The target is a MoaD/ThiS family protein from a Nitrososphaerales archaeon.

Target sequence: MIKVKAYGHLAKALGKAELEIDKSEIKVKDILALITSSDTNKSRFSPLTVLIAINGVEISALNREDTIVKSGDELTLIPITHGG

Starting binder sequence: SYEEIFRKEEGKLKEMAELARKKPGDPEASKRIIKEMKTAVEVGEKLPPDLEEKLEKEMMEVLRIVRQ

Predicted complex (target, then binder):
Amino acid sequence: MIKVKAYGHLAKALGKAELEIDKSEIKVKDILALITSSDTNKSRFSPLTVLIAINGVEISALNREDTIVKSGDELTLIPITHGG
Amino acid sequence: SYEEIFRKEEGKLKEMAELARKKPGDPEASKRIIKEMKTAVEVGEKLPPDLEEKLEKEMMEVLRIVRQ
Repeated sequence: MIKVKAYGHLAKALGKAELEIDKSEIKVKDILALITSSDTNKSRFSPLTVLIAINGVEISALNREDTIVKSGDELTLIPITHGG
Repeated sequence: SYEEIFRKEEGKLKEMAELARKKPGDPEASKRIIKEMKTAVEVGEKLPPDLEEKLEKEMMEVLRIVRQ
């Protein structure tokens, strides 16, 4: 299980602060696509305005949106700007 | 007061910006920065809009440094 922790208005948009993805591996960008339900606010989860980290390491130090997240990892989503 | 809350959090974010400059790519530094960024979101939600916006500018600066 991959654990996703969302903060601030991102948690509200998902309806919960924490969710699990049952996959052995998946790219960050594909996780973002999965958790955006109706895509009315796809920009809400944009890397331009959201800090994205895997096990405490921000993804620019890894492979950015192409970073592979594996079972047992924790993905953290922290919004930099409020969603209104 | 809201100003005291803001100044305390602003100071912590400036420390995280310095930490990011001093130890680029360091996993332990990254964990500290992210922990403080989580706190900053929670604090900002309790602040008046003008102070929340100022806090967001500090958070964006930290993120910019982390990503360089």

All structures here are computed rather than measured, so every effect on binding should be read as a prediction.

The first variant combines K38->Y in the binder's second helix with E52->D in its third, and is predicted to be very harmful. K38 hydrogen-bonds to target Y7 and lies against both Y7 and I78, whereas the tyrosine keeps only the packing on Y7. The shorter aspartate no longer reaches target H82 consistently. Either loss could contribute, and the starting design remains the parent sequence.

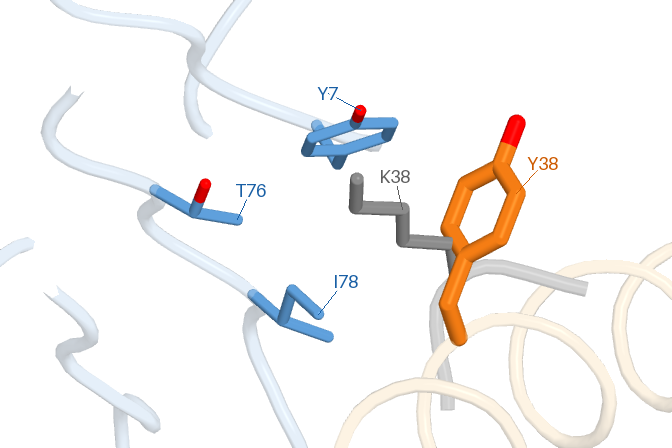
K38->Y near target Y7 and I78, with the old side chain in gray, the new one in orange and target residues in blue. Dashes in these pictures mark polar contacts in a single prediction; some don't hold up in repeat predictions, and the text doesn't count them.

With K31->R and E52->R, the design is expected to be a stronger binder. Like the lysine, R31 rests on target G56, but it adds a hydrogen bond to the backbone of target N55 and a main-chain bond with G56. R52 preserves the contact with target H82 despite the reversed charge. Better anchoring at the N55 loop is a plausible explanation, and both changes enter the parent sequence.

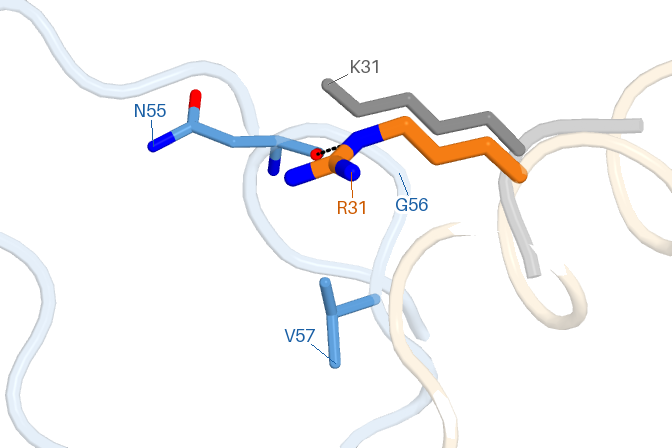
K31->R beside target N55, G56 and V57.

Pairing K38->L with R67->K ranks far lower. Leucine still covers target Y7 and I78. In the third helix, K67 keeps arginine's salt bridge to target E58 and its bond to the P47 backbone, but loses the bond to V50. Binder S30 and R31 also give up hydrogen bonds to the target's N55 and G56, so the cost may be spread across the interface.

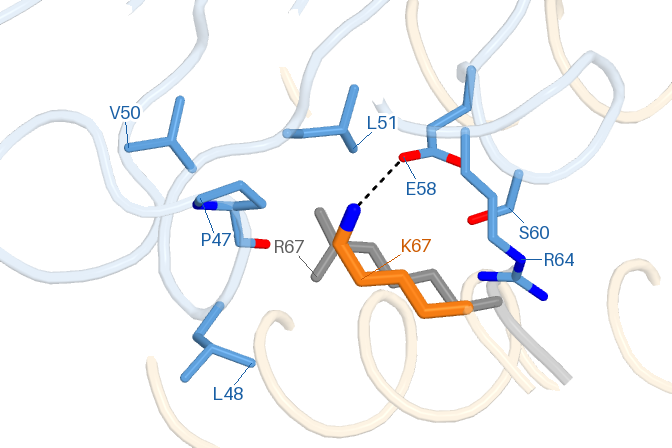
R67->K with target P47, V50, E58 and R64.

R31->N together with K38->L is predicted to be severely damaging. The short asparagine retains the main-chain bond with target G56 but loses the packing there and the bond to N55. L38 again touches target Y7 and I78. Its presence in both poor variants casts suspicion on leucine, although it is never tested alone.

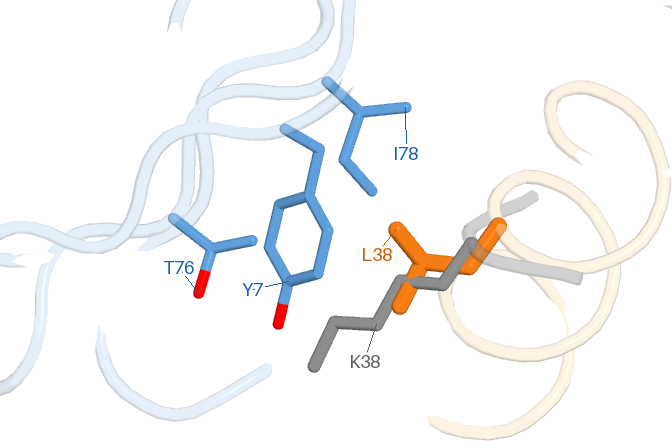
K38->L next to target Y7, T76 and I78.

The changes E9->M and V66->M are predicted to be helpful. Position 9, in the first helix, has no stable target contact with either residue. M66, near the end of the third helix, keeps valine's packing on target E58 and backbone bond to S60, while binder L63 regains contact with E58. These small differences do not clearly explain the gain. Both methionines are carried forward.

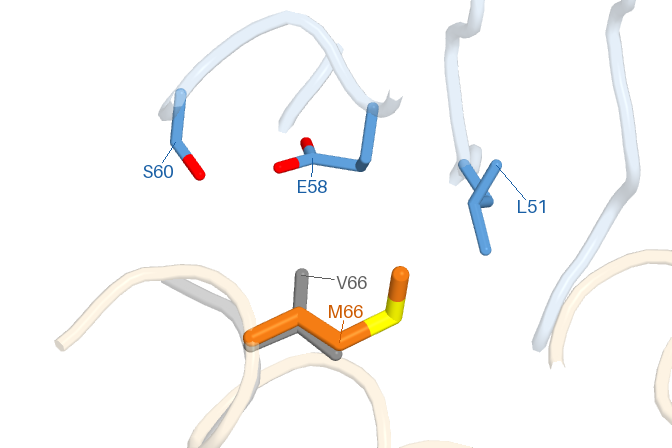
V66->M facing target L51, E58 and S60.

A variant carrying I34->T and M66->L is expected to be a weaker binder. T34 still meets target L51 and G56 and adds a hydrogen bond to the G56 backbone, but binder S30 and R31 each lose a bond to that glycine. L66 only grazes the surface that methionine contacted. The new polar contact seems insufficient to offset these losses.

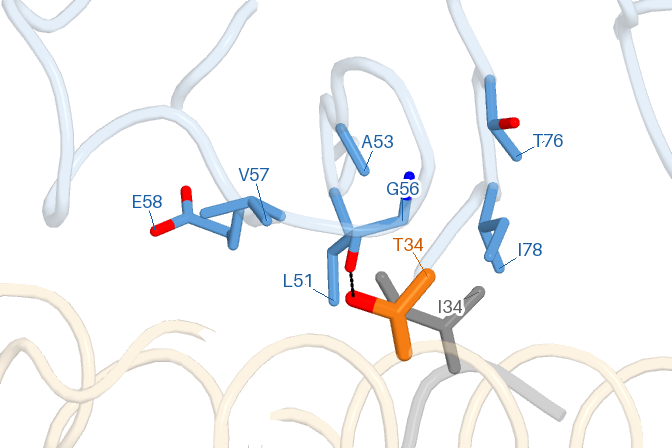
I34->T among target L51, G56 and I78.

S30->G with R31->Y ranks lower than the parent sequence. Glycine lacks a hydroxyl, so serine's bonds to the backbone of target G56 and E58 disappear. Tyrosine lies against target N55 and G56 without reproducing arginine's hydrogen bonds. Packing alone appears to be a poor substitute along this loop.

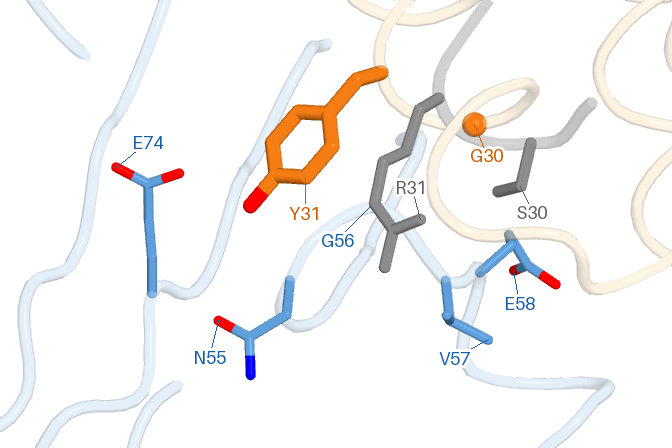
S30->G and R31->Y along target N55 to E58.

Introducing K38->I and M59->K is predicted to be advantageous. I38 gives up lysine's hydrogen bond to target Y7 but packs against Y7 and I78, and binder I34 now reaches I78 too. In the third helix, K59 maintains methionine's contact with target I80 and adds bonds to the backbone of P79 and I80. Lysine suits such a site, since its hydrocarbon stem can pack while its amino group donates to carbonyls. Because leucine at 38 touches the same residues as isoleucine, the gain may reflect either side-chain shape or K59. The parent sequence takes both changes.

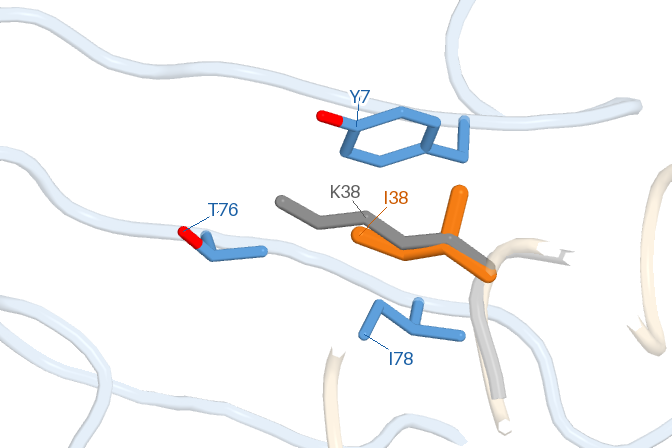
K38->I against target Y7, T76 and I78.

The combination of E56->D and R67->L is predicted to be harmful. Binder D56 keeps glutamate's contact with target T81 and its bond to the H82 backbone, but no longer packs on H82. Leucine can form neither R67's salt bridge to target E58 nor its bonds to the P47 and V50 backbone, which is probably the greater loss.

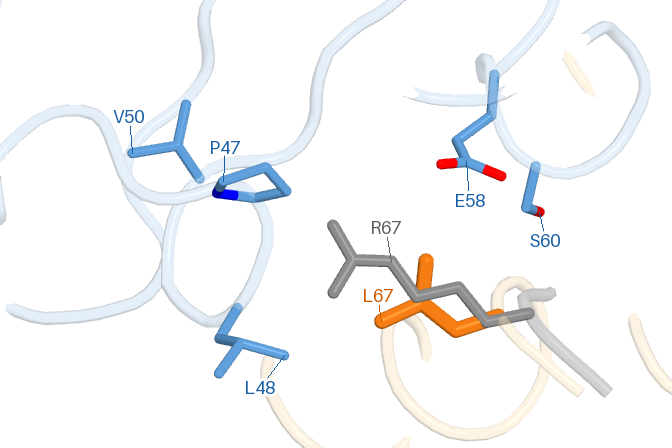
R67->L near target P47, V50, E58 and S60.

I34->A with E56->L is expected to weaken binding. Alanine is too small to cover target L51, G56 and I78 as isoleucine does. Binder L56 packs on target I80 and T81 but cannot supply glutamate's hydrogen bond to the H82 backbone. The variant thus sacrifices both nonpolar bulk and a polar anchor.

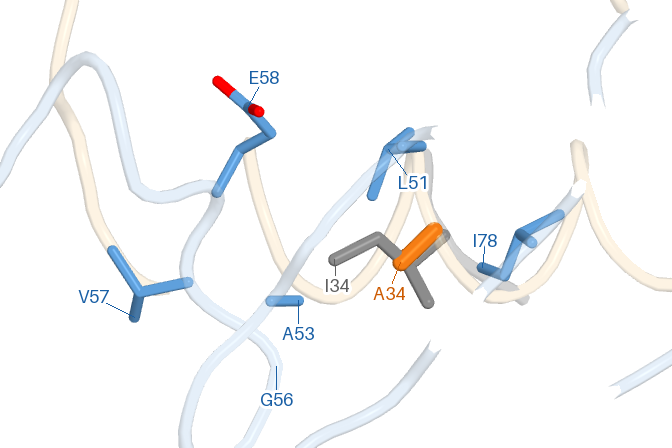
I34->A opposite target L51, G56 and I78.

Making M37->N and V41->Q in the second helix is predicted to be highly damaging. Methionine spans target L51 and I78, while asparagine reaches only L51. Q41 stays on target P79, as valine does. Neither amide finds a hydrogen-bonding partner on the target, suggesting an unrewarded cost for placing polar groups on a hydrophobic surface.

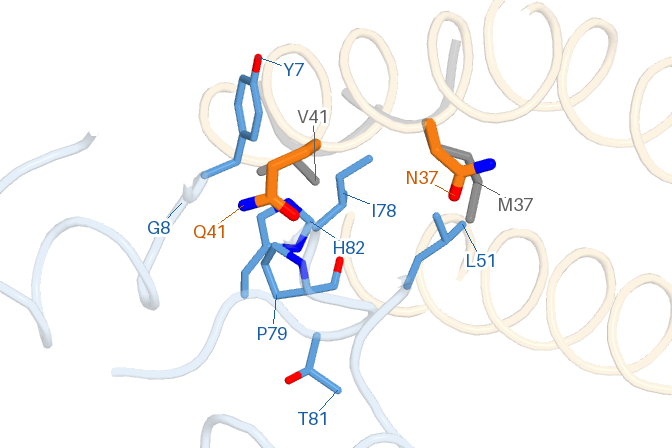
M37->N and V41->Q over target L51, I78 and P79.

V41->I and K59->R together rank much lower. I41 retains the contact with target P79. R59 still bonds to the P79 backbone but loses lysine's bond and packing with I80, and binder E56 loses its contact with target T81 and its bond to H82. Both changes are conservative, yet their extra bulk may disturb the fit along this stretch.

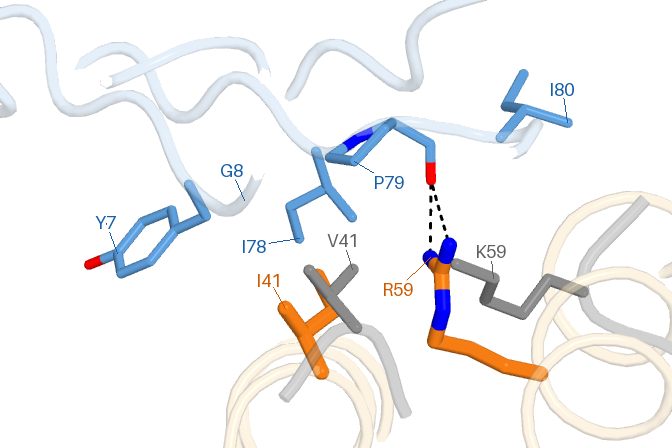
V41->I and K59->R around target P79 and I80.

The variant with E45->D and R67->K is predicted to be harmless, though it brings no gain and is not kept. Position 45, in the second helix, makes only glancing target contact in either form. K67 loses the bonds to the backbone of target P47 and V50 and lies near the like-charged R64, but preserves the E58 salt bridge. Positive charge may therefore be what matters most here, which also points to K38->L as the likelier problem in the earlier pairing with lysine.

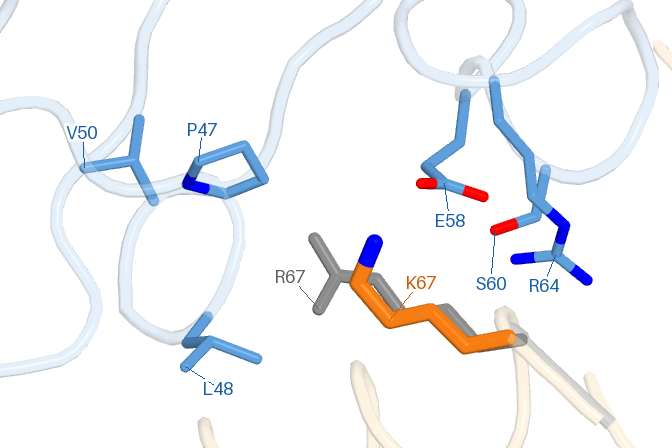
R67->K beside target E58, S60 and R64.

R52->N with L63->R is predicted to be tolerated, leaving the parent sequence in place. Asparagine largely withdraws from target H82. In the third helix, R63 keeps leucine's packing on target L51 and I80, trades E58 for L48, and bonds to the backbone of P47 and V50. Binder R67 and K59 lose their bonds to target P47 and P79, respectively, so gains and losses may cancel.

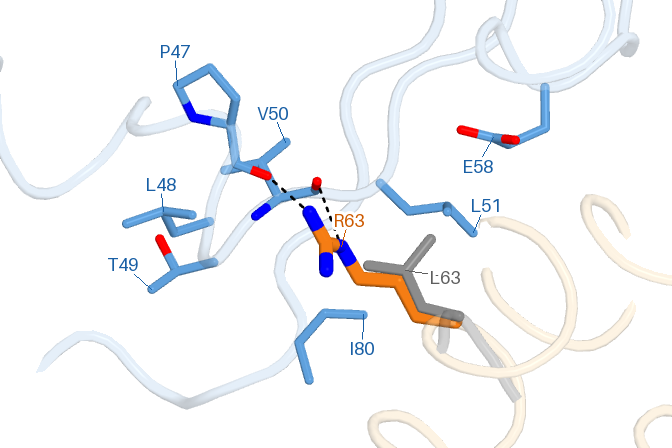
L63->R with target P47, V50, L51 and I80.

A variant bearing M60->I and L63->F ranks about level with the parent sequence and is not adopted. Binder I60 rests on target I80 just as methionine does. The phenylalanine keeps target L51 and I80 and reaches L48 and V50 in place of E58. This wider coverage may be offset by the lost bonds from binder K59 to target P79 and from binder R67 to target V50.

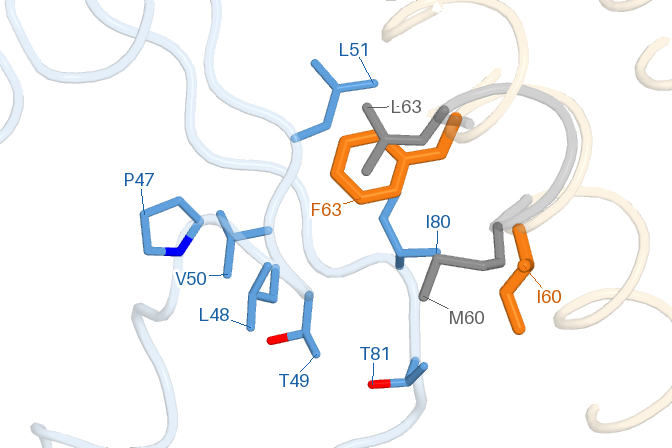
M60->I and L63->F near target L48, L51 and I80.

Combining I34->T with the reversion I38->K is expected to give a weaker binder. Both positions lose contact with target I78, and the lysine packs on Y7 without hydrogen-bonding to it. T34 again bonds to the backbone of target G56 while binder S30 loses its own bond there. Uncovering I78 is a plausible cause of the decline.

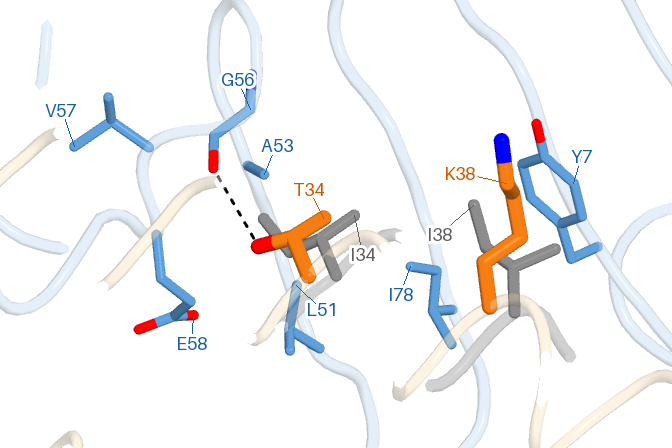
I34->T and I38->K with target Y7, G56 and I78.

The best design is therefore the parent sequence carrying E9->M, K31->R, K38->I, E52->R, M59->K and V66->M. It ranks far higher than the start, and its interface is predicted with confidence.

Final binder sequence: SYEEIFRKMEGKLKEMAELARKKPGDPEASRRIIKEMITAVEVGEKLPPDLREKLEKEKMEVLRIMRQ

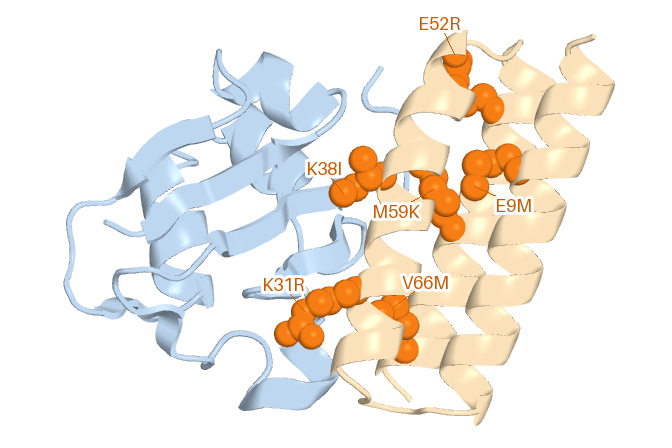
The final complex, with the target in pale blue, the binder in pale orange and side chains that differ from the start as orange spheres.

For this target, the predictions favor a hydrophobic core presented by the binder's second and third helices, with preferences inferred from paired changes. Binder I34, M37, I38 and V41 cover target Y7, L51, I78 and P79, while binder M60 and L63 meet target I80. Positions 60 and 63 appear permissive, accepting isoleucine at the former and phenylalanine or arginine at the latter.

Around this core, the predictions favor polar groups that reach the target's backbone: S30 and R31 for the N55 to E58 loop, K59 for P79 and I80, and E56 for H82. Near target E58, they favor methionine at binder position 66 and a positive charge at 67. They argue against small or polar residues at 34, amides at 37 and 41, leucine or tyrosine at 38, enlarging 41 and 59 together, and stripping the polar anchors of their hydrogen bonds.